# Reviewing a nanobody interface with Cas2

The target is the CRISPR-associated endoribonuclease Cas2: MYIILVYDIQVERVAKVCKYLRQHLNWIQNSVFEGQLTKAQFARVKSGLAALTDPEKDSIIIYQLRDARWMNKEVMGVDKNPATNLL

The starting design is a 112-residue nanobody: EVQLVESGGGLVQAGGSLRLSCVASGIDFSGTAMAWYRQPPGNERDWVATIYDDLTGYADSVKGRFTVSRDNAKNTLYLQMNSLEPEDTATYYCWDNDSNIWGQGTLVTVSS

Structure prediction before any mutation:
Amino acid sequence: MYIILVYDIQVERVAKVCKYLRQHLNWIQNSVFEGQLTKAQFARVKSGLAALTDPEKDSIIIYQLRDARWMNKEVMGVDKNPATNLL
Amino acid sequence: EVQLVESGGGLVQAGGSLRLSCVASGIDFSGTAMAWYRQPPGNERDWVATIYDDLTGYADSVKGRFTVSRDNAKNTLYLQMNSLEPEDTATYYCWDNDSNIWGQGTLVTVSS
Repeated sequence: MYIILVYDIQVERVAKVCKYLRQHLNWIQNSVFEGQLTKAQFARVKSGLAALTDPEKDSIIIYQLRDARWMNKEVMGVDKNPATNLL
Repeated sequence: EVQLVESGGGLVQAGGSLRLSCVASGIDFSGTAMAWYRQPPGNERDWVATIYDDLTGYADSVKGRFTVSRDNAKNTLYLQMNSLEPEDTATYYCWDNDSNIWGQGTLVTVSS
């Protein structure tokens, strides 16, 4: 499955969350990660995020796609992660 | 069937310590995130702490005083509570993220 993850996390936790997400997904720009995950990998990412975030103060929105080729991605302005667009 | 059973609650004076336990059955204990929540009298349920593998997170109000841990061999989640304050008085619940199942709760009362 292809994952697009967007978050709004308080400053005291955001660095640790970002470090965790970089181990599993591709950083696209501030607060945006995406990448291909298996079911097992996605379950592990969600469980780790539950441990690193405050469910009463932080927000994470996850979009799941069956196939990345069904995603029409358009970048306006600076492409902060051009390597992800080539993969 | 998933079951979570909390224990270790009781009456303790301010500044004291307690250790809560949550015994789990019917889940893949090592493969789930587990959490402690608490419900103060007459209030909503508040998040306290979460553990997944070696990752832990704490509510700001308990950071430095509470420690969440687990023993996978015993299917048991723990909450070590130190430097307890009257504001920590609540029913404490254990929660399993994968099943979204709650325990019955254990009452902690902290007196002045």

Numbering runs sequentially along each chain and follows no antibody scheme. All structures and binding effects here are computed estimates that await experimental confirmation.

The binder sits against a target helix rich in small residues. Its Ala33, in CDR1, meets target Ser47. In CDR2, Thr50, Tyr52 and Leu55 cover the helix from target Ser47 to Leu52, with Leu55 also reaching target Tyr20. The backbone of binder Gly57 hydrogen-bonds to that of target Ala51.

In the framework, Trp47 rests on the target's Asp54–Glu56 loop, and Asp60 forms a salt bridge with target Lys57. Binder Asp46, Asp60 and Lys63 sit near like charges on target Glu56, Glu12 and Arg13, respectively.

## Trial 1: Tyr52 to Phe, Gly57 to Arg

Both swaps are in CDR2, where Tyr52 lies against target Ser47 and Gly48, and Gly57 bonds to target Ala51. As for this pair, the binder ends up with worse predicted binding than the starting design. No reliable placement emerges. Phe keeps the ring, so bulky, charged Arg is the likelier culprit, though neither is tested alone.

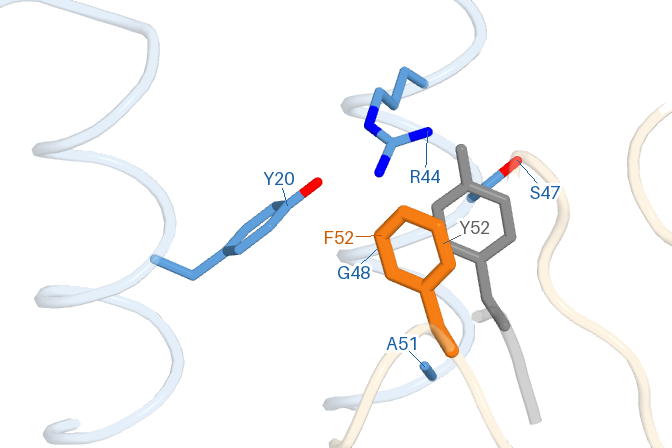
Tyr52 to Phe near target Arg44, Ser47 and Gly48, with the old side chain gray, the new one orange and target residues blue. The close-ups each come from a single predicted structure, whose polar contacts are dashed; the discussion ignores those that don't recur across predictions.

## Trial 2: Gly31 to His

Gly31, in CDR1, only grazes target Ser47. With His in place, the binder is predicted to roughly match the running best, and the swap is not kept. His merely brushes target Arg44, suggesting an edge position with room to spare.

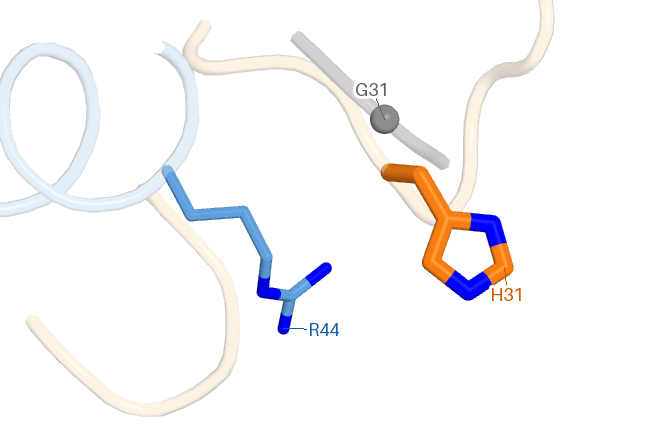
Gly31 to His beside target Arg44.

## Trial 3: Gly31 to Thr, Thr50 to Val, Tyr52 to Gln, Gly57 to Phe

Gly31 is peripheral, while Thr50, Tyr52 and Gly57 line the target helix, Thr50 against target Ala50 and Ala51. In this variant, the predicted bond with the target is weaker than in the running best. Its position is uncertain, and no single swap can be blamed.

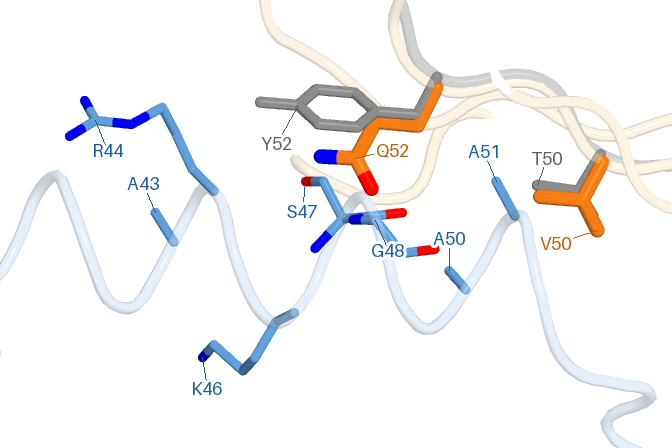
Tyr52 to Gln and Thr50 to Val, overlaid on the earlier complex, near target Ser47, Gly48, Ala50 and Ala51.

## Trial 4: Asp53 to Glu, Asp98 to Asn

Asp53, in CDR2, has no consistent partner, and Asp98, in CDR3, skims target Ser47. The binder ends up with better predicted binding, and both swaps enter the running best. The contacts do not explain the gain: Glu53 has no consistent partner here either, and Asn98 still skims the same serine.

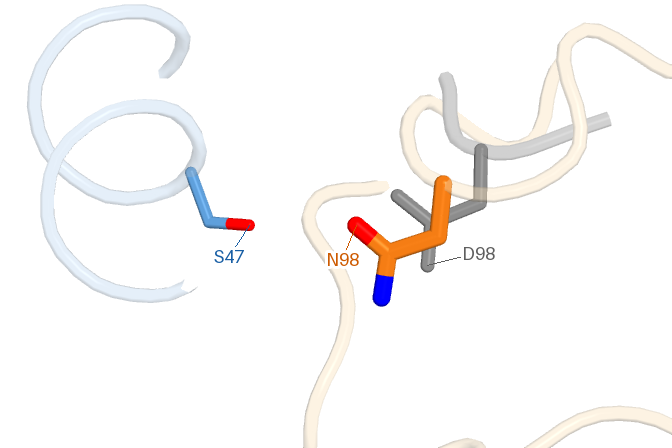
Asp98 to Asn beside target Ser47.

## Trial 5: Gly31 to Pro

This swap returns to the CDR1 glycine at the edge of the site. With Pro in place, the binder is predicted to fall far short of the running best and finds no dependable position. Since His is tolerated, the cause is probably proline's rigid backbone distorting the loop.

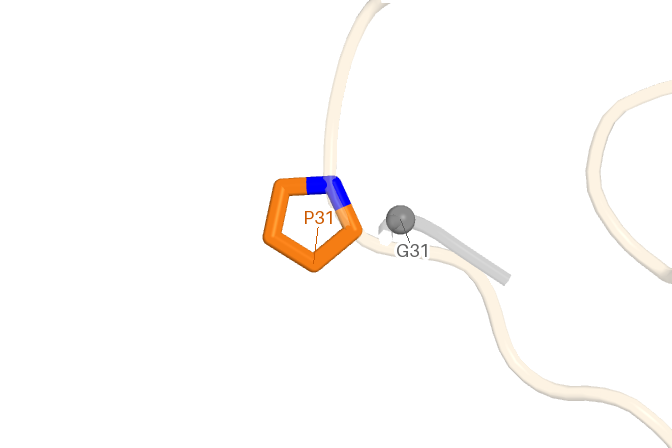
Gly31 to Pro, with no target residue close enough to draw.

## Trial 6: Tyr52 to Asn

The Tyr52 ring covers target Ser47 and Gly48. In the Asn variant, the modelled bond with the target is far weaker than in the running best, and the binding arrangement becomes unclear. Glycine leaves a flat patch on a helix, which a ring can probably cover much better than a short polar amide.

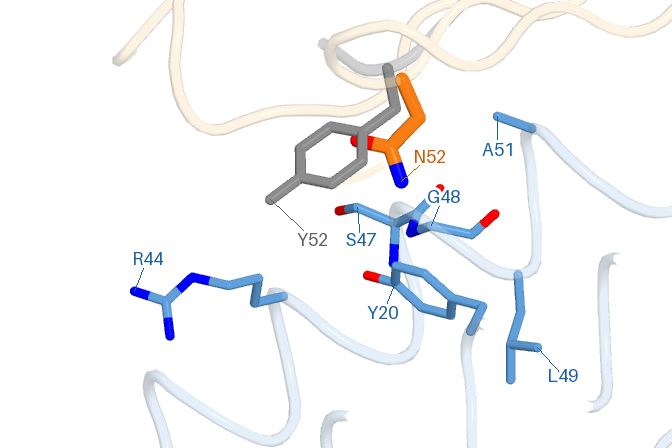
Tyr52 to Asn, overlaid on the earlier complex, near target Arg44, Ser47 and Gly48.

## Trial 7: Tyr52 to Ile, Leu55 to Lys

These CDR2 residues share target Gly48, and Leu55 also contacts target Tyr20 and Leu52. As for this pair, predicted binding ends up far worse, with no trustworthy placement. Losing the ring or putting charge on a hydrophobic patch could each account for it.

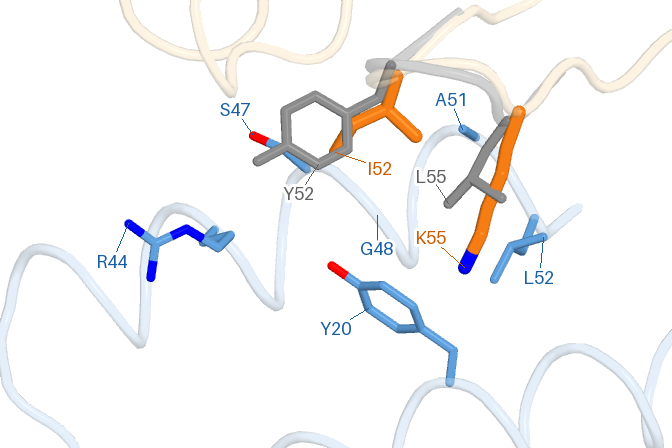
Tyr52 to Ile and Leu55 to Lys, overlaid on the earlier complex, near target Tyr20, Gly48 and Leu52.

## Trial 8: Thr50 to Leu, Tyr52 to Ser, Leu55 to Ile, Asn98 to Ala

The three CDR2 residues cover the helix, while Asn98 lightly meets target Ser47. With these swaps in place, the binder is expected to underperform the running best by a wide margin. It has no clear placement. Ring loss is a plausible cause, but is not isolated.

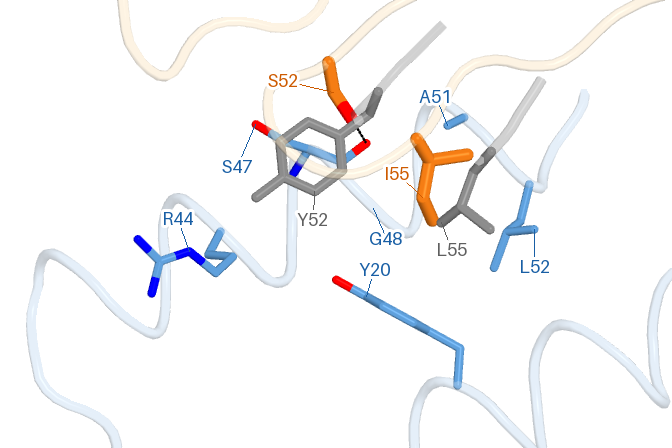
Leu55 to Ile and Tyr52 to Ser near target Tyr20, Ser47, Gly48 and Leu52.

## Trial 9: Leu55 to Val

Leu55 spans target Tyr20, Gly48 and Leu52. In the Val variant, the predicted bond is far weaker than in the running best, and the fit becomes uncertain. Val is hydrophobic too but a carbon smaller, so it probably cannot fill this patch.

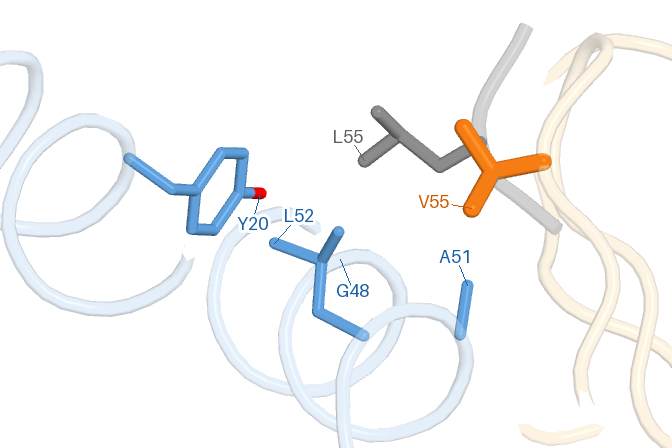
Leu55 to Val near target Tyr20, Gly48 and Leu52.

## Trial 10: Asn98 to Ser

Asn98 makes only glancing contact with target Ser47. With Ser, the binder ends up worse in predicted binding. The shorter side chain has no consistent target contact, although so small a loss may not be the whole explanation.

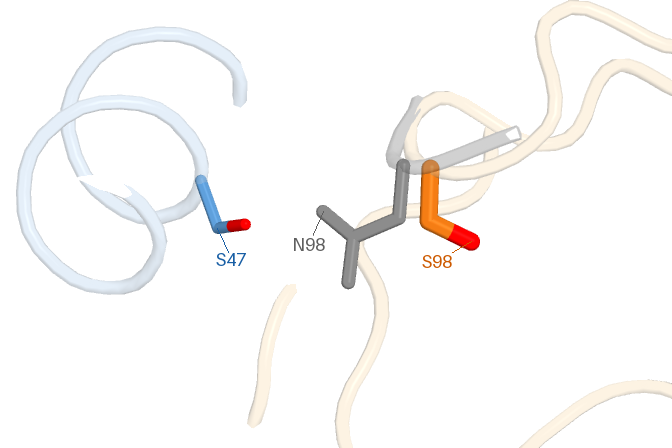
Asn98 to Ser beside target Ser47.

## Trial 11: Thr50 to Ile, Tyr52 to His, Leu55 to Gln, Thr56 to Trp

All four lie in CDR2: three press against the helix, and Thr56 brushes target Ala51. With these in place, the binder is predicted to trail the running best badly, without a credible placement. More polar residues at 52 and 55, or added bulk around them, could be responsible.

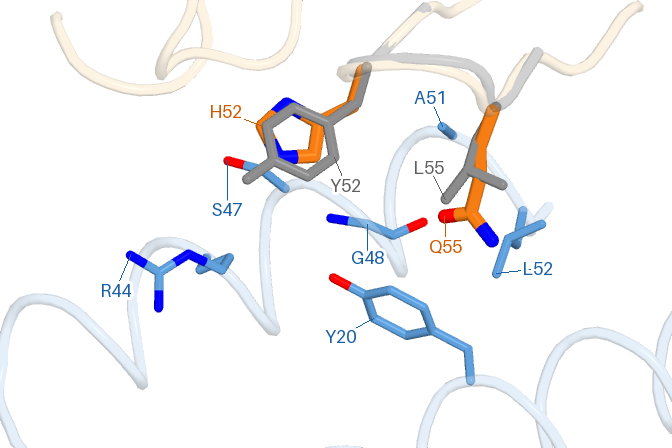
Tyr52 to His and Leu55 to Gln, overlaid on the earlier complex, near target Tyr20, Ser47, Gly48 and Leu52.

## Trial 12: Ala33 to Tyr

Ala33, in CDR1, sits directly against target Ser47. In the Tyr variant, the computed bond is far weaker than in the running best, and no convincing complex emerges. The gap that suits a methyl group probably cannot hold a ring.

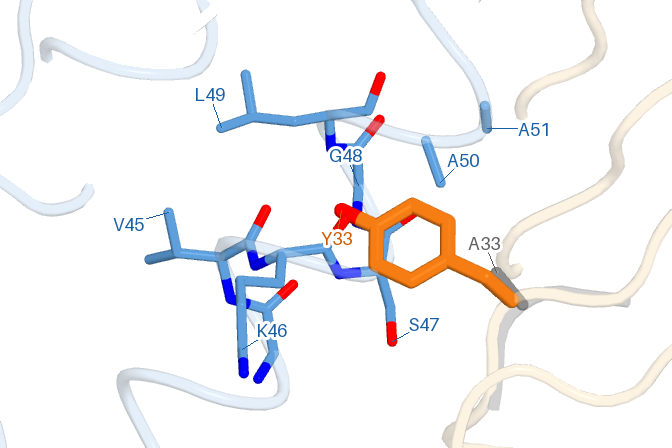
Ala33 to Tyr, overlaid on the earlier complex, beside the target helix from Arg44 to Ala51.

## Trial 13: Asn97 to Phe

Asn97, in CDR3, just reaches target Lys46 and Ser47. As for this swap, the binder ends up with better predicted binding and becomes the running best. Phe97 lies against both residues and target Ala50. The ring probably helps by burying the lysine's hydrocarbon stem and the alanine's methyl.

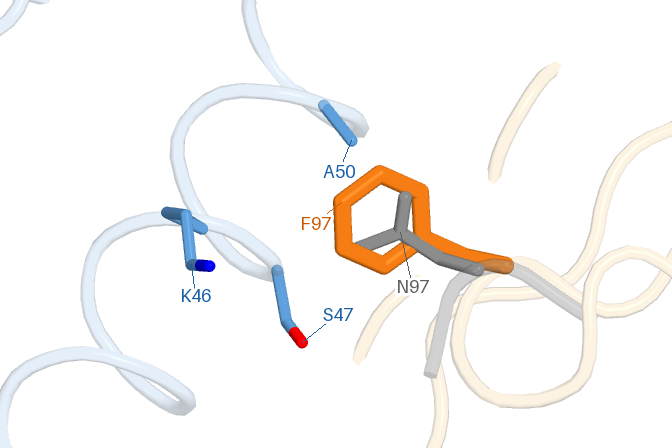
Asn97 to Phe near target Lys46, Ser47 and Ala50.

## Trial 14: Tyr52 to Gln, Leu55 to Val

In the running best, Tyr52 also hydrogen-bonds to target Arg44, while Leu55 keeps its hydrophobic contacts. With both swaps in place, the binder is predicted to fall far behind, and its position is unresolved. This echoes Val55 alone and suggests that Phe97 cannot make up for the CDR2 changes.

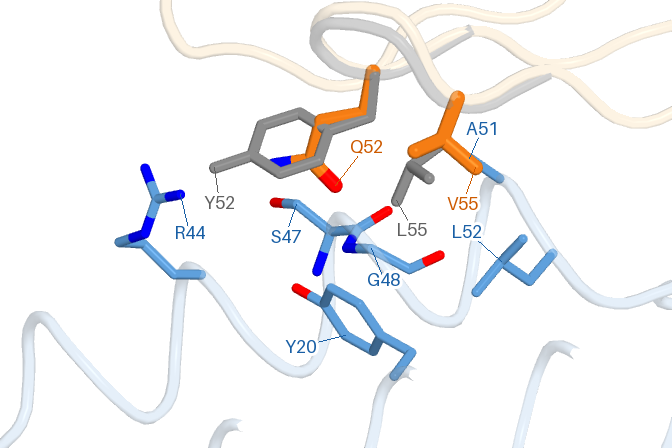
Leu55 to Val and Tyr52 to Gln, overlaid on the earlier complex, near target Tyr20, Arg44, Gly48 and Leu52.

## Trial 15: Thr50 to His, Thr56 to Val

Thr50 rests on target Ala50 and Ala51, and Thr56 skims the latter. In this variant, the predicted bond is far weaker than in the running best, with no reliable placement. His may crowd the alanines, but Val56 cannot be ruled out.

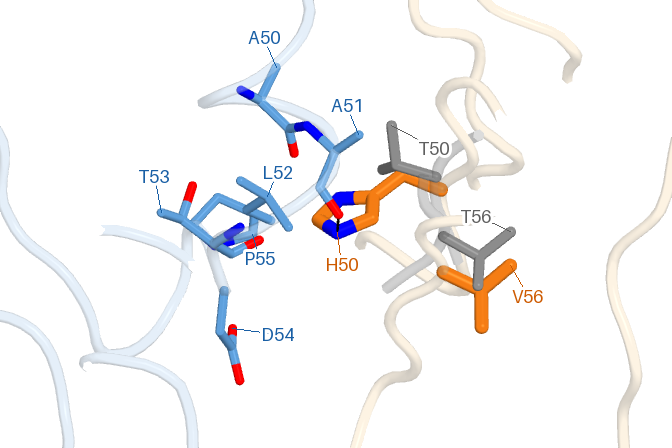
Thr50 to His and Thr56 to Val near the target stretch from Ala50 to Pro55.

## Trial 16: Leu55 to Ile, Gly57 to Leu

Leu55 covers the patch around target Tyr20, and Gly57 makes its backbone bond to target Ala51. The binder ends up binding about as well as before in the prediction, and neither swap is kept.

Ile55 contacts target Ala51 and Leu52, Leu57 reaches target Arg13, Thr53 and Asp54, and Asn98 gains a hydrogen bond to target Ser47. However, Thr50 leaves target Ala50, and target Arg44 loses both its hydrogen bond with Tyr52 and a salt bridge that the running best makes through Glu53. Gains and losses seem to cancel.

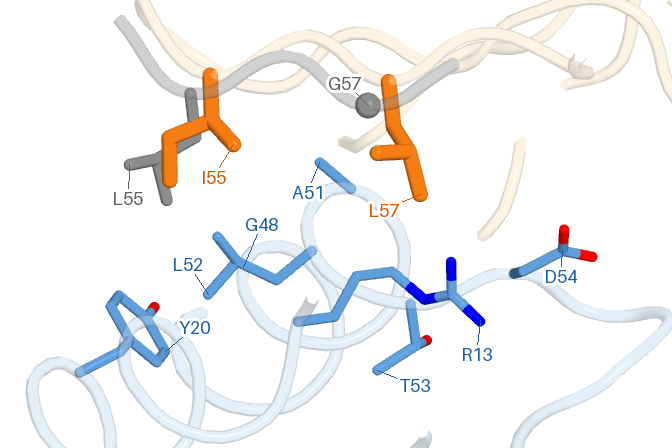
Leu55 to Ile and Gly57 to Leu near target Arg13, Ala51, Leu52, Thr53 and Asp54.

## Trial 17: Phe29 to Ile, Gly31 to Glu, Tyr52 to Phe, Gly57 to Thr

Phe29 and Gly31, in CDR1, have no consistent contacts at this stage. Tyr52 bonds to target Arg44 and covers Ser47 and Gly48, while Gly57 bonds to target Ala51. With these swaps in place, the binder is predicted to outbind the running best, and all four are kept.

Phe52 lies against the same three residues without the hydrogen bond, so the hydroxyl seems dispensable. Thr57 nestles against target Ala51 and Leu52. Ile29 has no regular partner, Glu31 grazes target Ser47, and Ala33 gains a backbone hydrogen bond to that serine. A closer fit along the helix may explain the gain, but no swap can take sole credit.

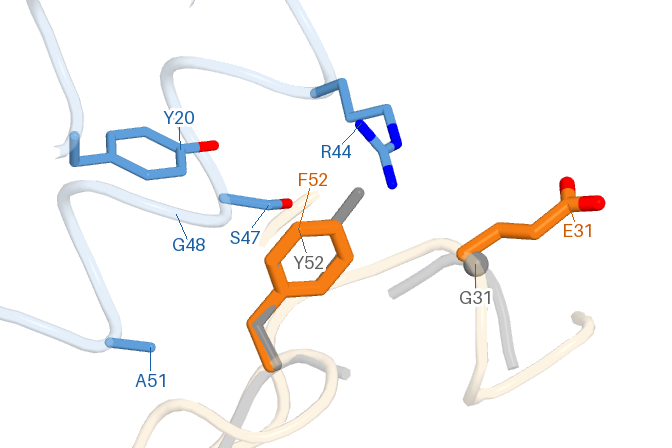
Tyr52 to Phe and Gly31 to Glu near target Arg44, Ser47 and Gly48.

## The resulting design

The overall best design is: EVQLVESGGGLVQAGGSLRLSCVASGIDISETAMAWYRQPPGNERDWVATIFEDLTTYADSVKGRFTVSRDNAKNTLYLQMNSLEPEDTATYYCWDFNSNIWGQGTLVTVSS

It carries Ile29, Glu31, Phe52, Glu53, Thr57, Phe97 and Asn98. Its predicted binding is far better than the starting design's, though the modelled interface is only moderately certain.

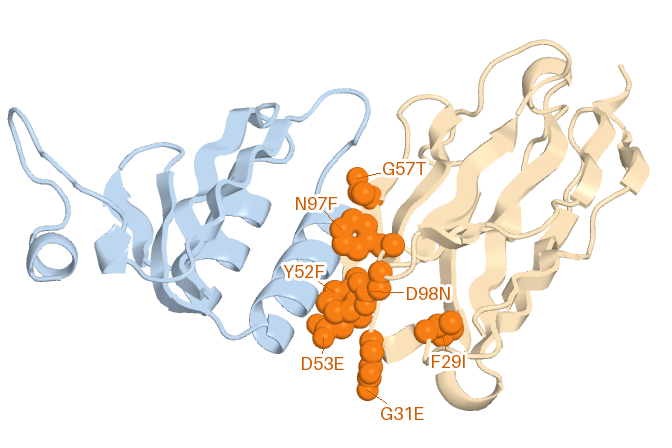
The final complex, with the target pale blue, the binder pale orange and side chains that differ from the start as orange spheres.

## What this target wants

The predictions favor close, largely hydrophobic coverage of the target helix from Arg44 to Leu52. That means Tyr or Phe at binder position 52 over target Gly48, Leu at 55 against target Tyr20 and Leu52, and Phe at 97 over target Lys46 and Ala50. Ile55 holds level only alongside Leu57.

Small residues suit the close approaches: Ala33 against target Ser47, and Thr50 and Thr57 by target Ala51, although neither position is tested alone. Asn98 is preferred to Ser, and Glu53 pairs with target Arg44. Framework Trp47 and Asp60 hold the adjoining loop, while the like-charge pairings nearby remain untested.

The predictions argue against Pro31, a large ring at 33, Val55, and giving up the six-membered ring at 52.